# Tuning a minibinder's sheet against a Casimicrobium huifangae transporter

The surface that the binder covered on this Casimicrobium huifangae transporter combined a patch of aromatic side chains on β-strands, a neighbouring stretch of helix and a scattering of charged groups. The binder, an 84-residue miniprotein, laid four strands across it.

Target sequence, possibly one domain of the transporter: MAWLSANAAAAAEPTETLRNHYNDPFVRVTNAIAACPLPRGPFMTEREAQAEAHPRIERGTTCFMAGKCKEPNAYRYDARIAERAQAAVVDAVRETPALAKSSVWLTVQRRFVFAQGCVGDRRQIAQWEALLRAVPDVEYVSADFAVGSTAKQFQRVPYPVMPTGNAKLP

Starting binder: MLSFEELYKELKKLAKDPKKGYEKIKKLLEKQGLKFKYKQEMKMDTYTLYAYLYASKDGYAKVIVKLSDDGKIDIEVKKYKRRR

All structures and outcomes here came from computation, not measurement. Each mutant was made from the best design so far, and its substitutions were carried forward only where stated.

## L49V/R83M

Binder L49, on strand 2, rested against the target's F112, F114 and Y140, while binder R83, in the tail, lay against target A66 and G67. In the prediction, L49V/R83M seemed to bind about as strongly as the starting design. Valine reached only target F112, and methionine moved to target K68. New contacts, including binder M42 against target Q109, may have offset the lost packing.

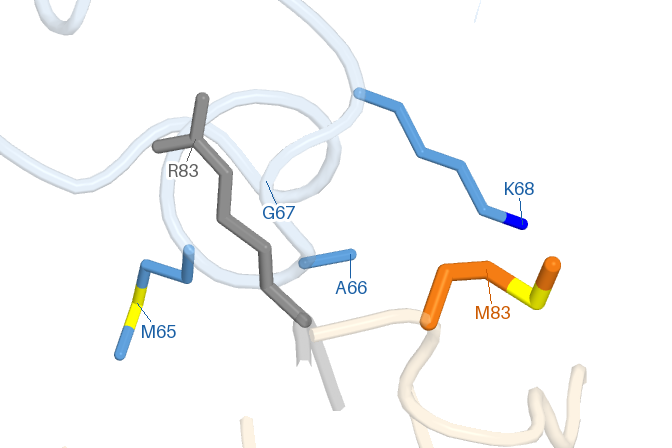
R83M beside target M65, A66, G67 and K68, with the old side chain gray, the new one orange and target residues blue. Dashes in these pictures mark polar contacts in a single prediction; the text counts only contacts that most of the models share.

## Y47H/Y60F

Binder Y47, on strand 2, touched target F114 and hydrogen-bonded to S142 and D144; binder Y60, on strand 3, leaned on target M65. The pair brought no real change in predicted binding. Histidine lay against target D144 without those hydrogen bonds, and phenylalanine kept the M65 contact, suggesting that the hydroxyl of binder Y60 was dispensable.

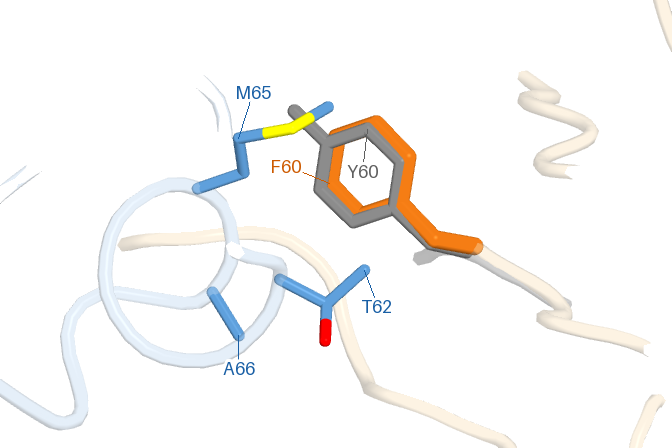
Y60F with target T62, M65 and A66.

## Q40D/R82K

On strand 1, binder Q40 hydrogen-bonded to target R110, whereas binder R82 in the tail only grazed target A66. This mutant was expected to bind more avidly than the starting design, and both substitutions were kept.

The aspartate formed salt bridges with target R59 and R110. Backbone hydrogen bonds also appeared from binder E41 to target R59 and from binder R83 to target A66. A carboxylate between arginines was the likeliest explanation, since it adds charge attraction that an amide cannot, although Q40D was never tried alone.

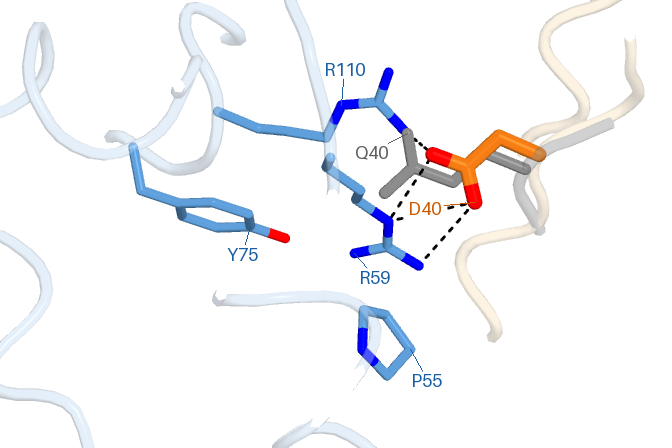
Q40D with target P55, R59, Y75 and R110.

## D74E

Binder D74, on strand 4, had no lasting contact with the target. The modelled mutant seemed to bind less strongly than the best design so far. Glutamate found no partner either, while binder K78 and Y80 lost interactions with target E139, and binder R83 lost its backbone bond to target A66. The contacts did not explain how an extra methylene caused this.

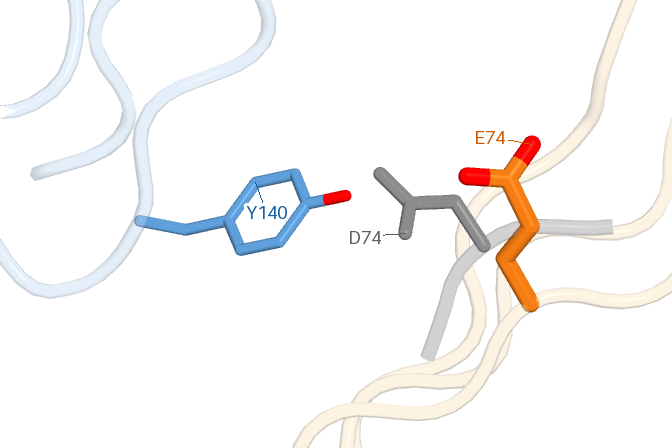
D74E with target Y140.

## E41Q/D45V

Binder E41, on strand 1, bonded through its backbone to target R59, and binder D45, in the following loop, paired with target R40 and touched P160. Predicted binding fell back from the best design so far. Valine settled against target P158, Y159 and P160, but glutamine made no stable contact, and binder K66 let go of target S142 and D144. The new loop packing probably failed to repay the lost polar interactions, though either substitution could have been responsible.

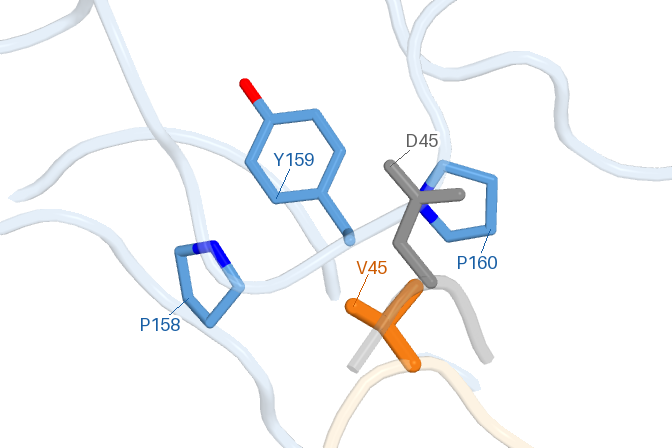
D45V with target P158, Y159 and P160, the old binder laid onto the new pose.

## A61V/S68R/K81E

Binder A61 and S68, on strand 3, had no persistent target partners, and binder K81, on strand 4, brushed target A66 and K68. The triple mutant was predicted to bind more avidly and became the best design so far.

Valine still made no contact, arginine just reached target D144, and glutamate remained marginal. A few interactions even disappeared, including binder E41's bond to target R59, so direct contacts did not account for the gain. Better charge matching near target D144 and K68, or valine's preference for strands, may have helped.

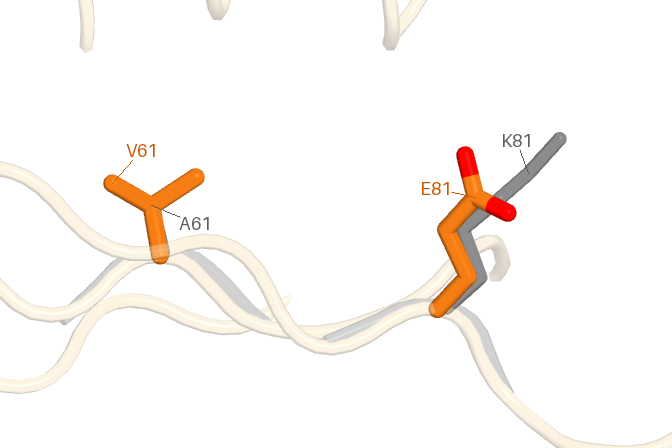
K81E and A61V, with no target residue close enough to be drawn.

## M42R

Binder M42, on strand 1, nestled against the target's R110, F112 and F114. By computation, M42R appeared to bind far less strongly than the best design so far. No reliable bound arrangement emerged. Presumably a site that suited a flexible, nonpolar side chain could not accept a positive charge beside target R110.

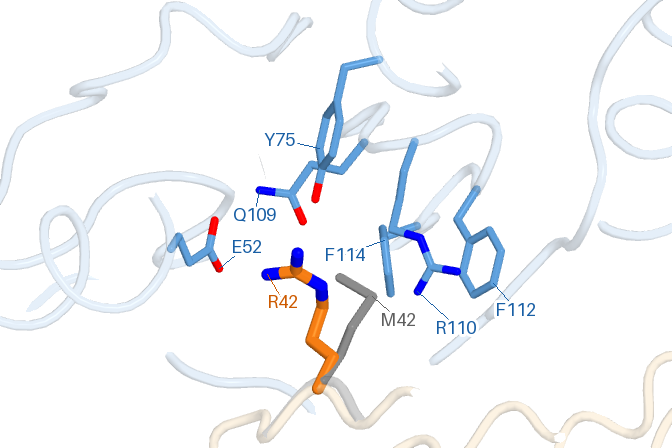
M42R laid onto the earlier design's pose, with target Q109, R110, F112 and F114.

## E81P

Binder E81 sat at the edge of the interface, skimming target A66 and K68. Proline left predicted binding essentially unchanged. It made the same glancing contacts, which suggested that a negative charge at this binder position was not essential.

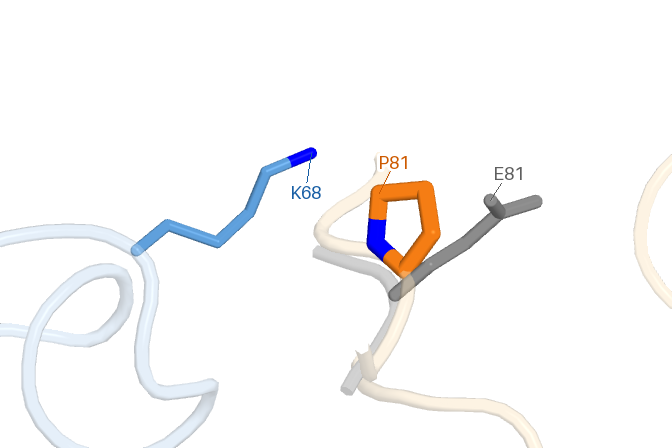
E81P with target K68.

## Y38V/M44N

Binder Y38, on strand 1, scarcely reached target T62, while the binder's loop residue M44 lay on target F114. This mutant was expected to bind far less avidly than the best design so far, and it could not be placed with confidence. A polar amide may have been a poor partner for the phenylalanine ring, but losing the binder's large tyrosine could also have mattered.

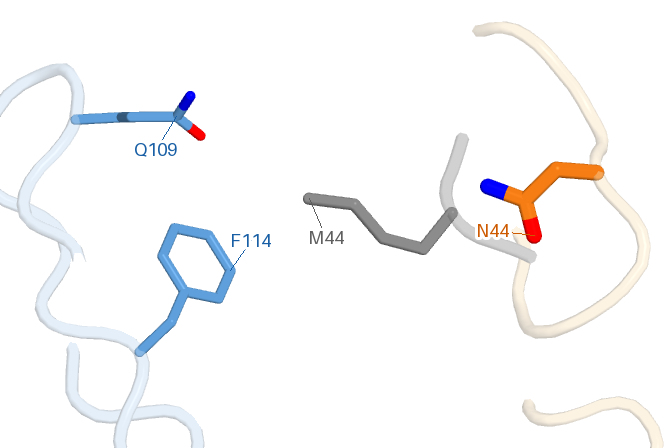
M44N laid onto the earlier design's pose, with target Q109 and F114.

## Y60S

By now binder Y60 covered T62, M65 and A66 on the target's helix. The serine mutant seemed, in the prediction, to bind much less strongly. Serine made no lasting contact, and binder L53 also came away from target M65. Since phenylalanine had been tolerated, the ring's broad packing surface was probably what counted.

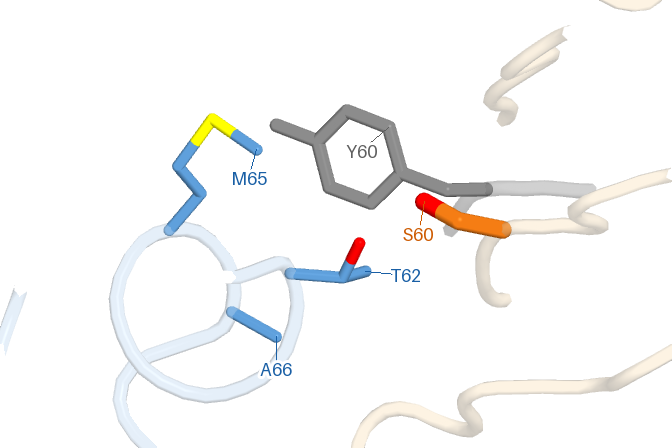
Y60S with target T62, M65 and A66.

## K66N/Y80M

Binder K66, on strand 3, hydrogen-bonded to target S142 and formed a salt bridge with D144. Binder Y80, on strand 4, touched target T62 and C63 and hydrogen-bonded to E139. The result was a large regression in computed binding, with no dependable model of the complex. Asparagine lacks lysine's charge and reach, and methionine lacks tyrosine's ring and hydroxyl, so either loss could have contributed.

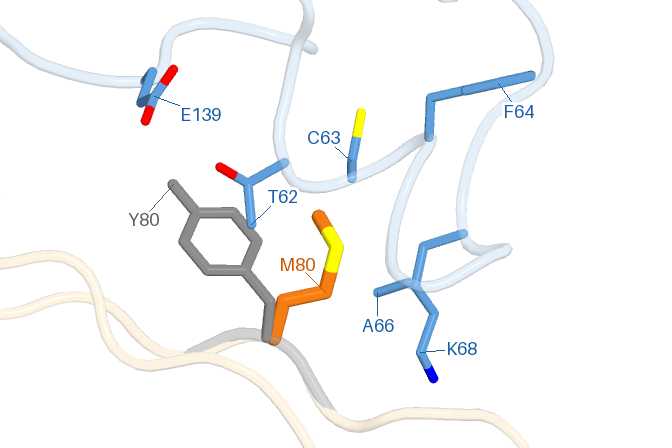
Y80M laid onto the earlier design's pose, with target T62, C63 and E139 among its neighbours.

## K66H

Here binder K66, the partner of target S142 and D144, was changed alone. The mutant was expected to bind far less avidly than the best design so far, and its placement was uncertain. Histidine, shorter and mostly neutral, probably could not replace the salt bridge.

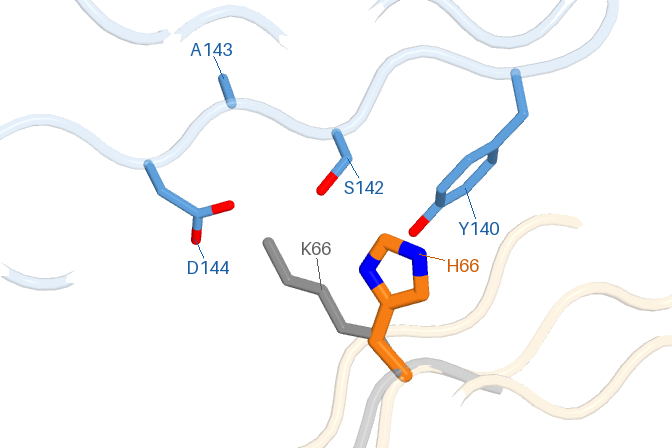
K66H laid onto the earlier design's pose, with target Y140, S142, A143 and D144.

## Y38F

This substitution removed the hydroxyl from binder Y38, which only grazed target T62. The modelled mutant seemed to bind about as strongly as the best design so far. Phenylalanine had no stable target contact, so the hydroxyl apparently added little. Whether the ring itself mattered remained open.

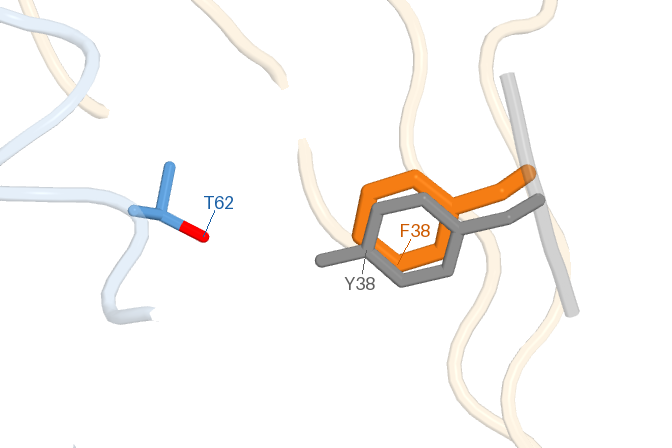
Y38F with target T62.

## K66W

Tryptophan replaced binder K66, which had bonded to target S142 and D144. Predicted binding dropped steeply. The binder adopted a different pose, with the indole against target H54. As with asparagine and histidine, the likely problem was the absence of a long, positively charged side chain, here perhaps compounded by bulk.

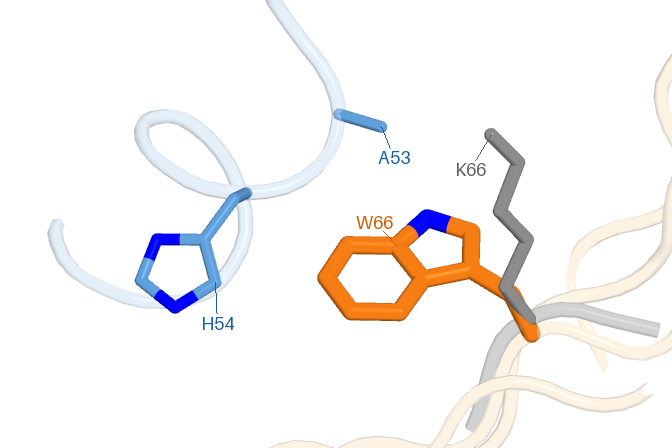
K66W with target A53 and H54, the old binder laid onto the new pose.

## R83H

Binder R83 made a backbone-to-backbone hydrogen bond with target A66, and both touched and hydrogen-bonded to target G67. The mutant was predicted to bind about as avidly as the best design so far. Histidine lost the bond to G67 but kept the other interactions, consistent with a tail whose side chain mattered little.

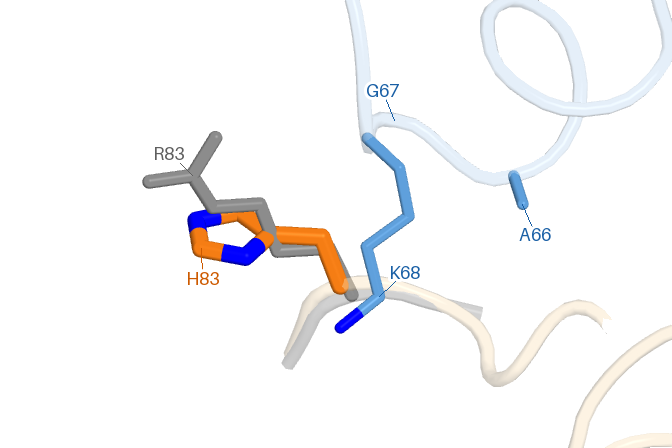
R83H with target A66, G67 and K68.

## A51I

Binder A51 sat on strand 2 between L49 and L53, without steadily touching the target. In the prediction, A51I seemed to bind more strongly than the best design so far, and it was carried forward. Isoleucine reached target F112, and binder E41 regained its backbone bond to target R59. The larger, strand-friendly side chain probably filled space that alanine had left beside the aromatic ring.

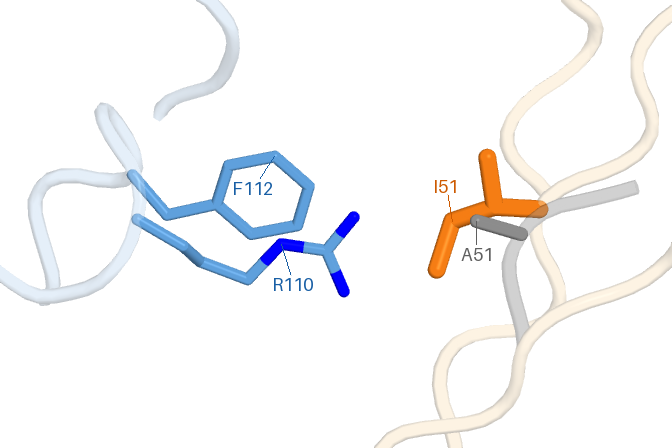
A51I with target R110 and F112.

## K78H/R83P

Binder K78, on strand 4, lay against target E139 and bonded to its backbone, while binder R83 bonded to target A66 and G67. Together the substitutions made no appreciable difference to computed binding. Both new residues kept only glancing contacts, and binder Y80 gained packing against target C63. The lost hydrogen bonds were apparently dispensable or compensated.

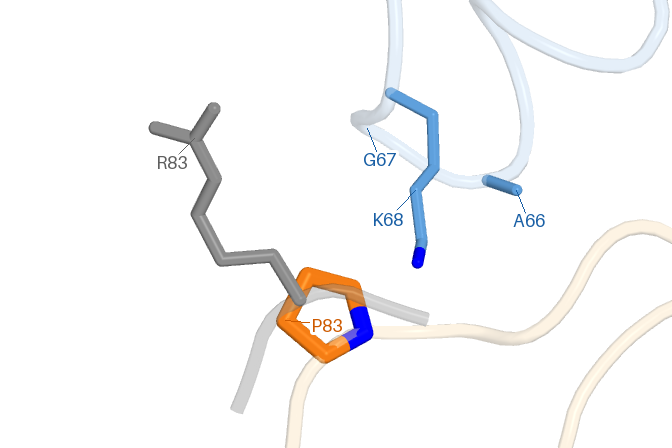
R83P with target A66, G67 and K68.

## E41P

Binder E41 held target R59 through its backbone, between the binder's D40 and M42. The proline mutant was expected to bind far less avidly than the best design so far. Proline hardly met R59, binder M42 lost target R110 and F112, and binder Y60 lost target T62. An earlier mutant had improved despite losing the R59 bond, so distortion of strand 1 by proline was the more plausible cause.

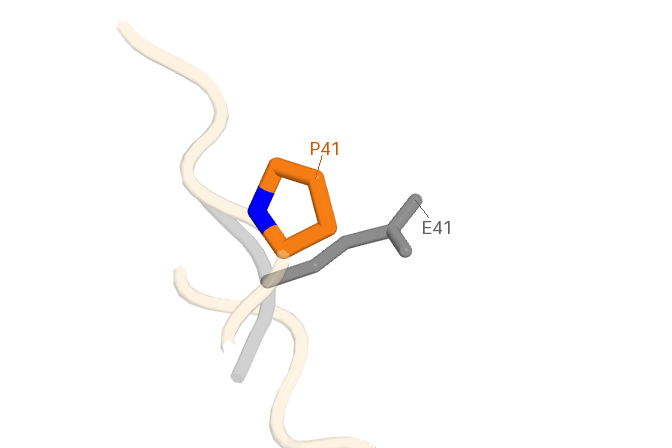
E41P, with no target residue close enough to be drawn.

## The design with Q40D/A51I/A61V/S68R/K81E/R82K

The A51I mutant, with the substitutions it inherited, was the best overall. Its predicted binding was far better than the starting design's, and its interface was modelled with confidence.

Final binder: MLSFEELYKELKKLAKDPKKGYEKIKKLLEKQGLKFKYKDEMKMDTYTLYIYLYASKDGYVKVIVKLRDDGKIDIEVKKYEKRR

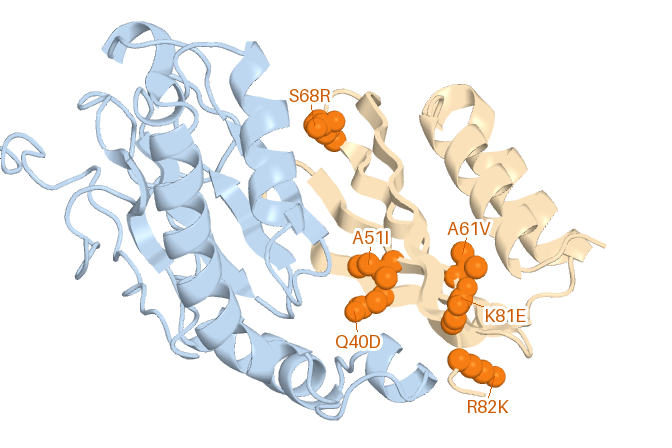
The whole final complex, with the target pale blue, the binder pale orange and side chains that differ from the start as orange spheres.

## What this target wants from a binder

The predictions favored nonpolar side chains over the target's F112, F114 and Y140, supplied by binder M42, M44, L49, I51 and I64, and an aromatic ring at binder position 60 against the target helix around M65. Around this core they favored complementary charges, above all binder K66 facing target S142 and D144, and probably binder D40 between target R59 and R110. Binder K62 and E76 also paired with target E139 and R133, but were never varied.

Binder positions 78, 81 and 83 tolerated change, with even proline accepted at the latter two. The predictions argued against arginine at binder position 42, serine at 60, proline at 41 and every replacement tried for K66, as well as D74E, for reasons that remained unclear.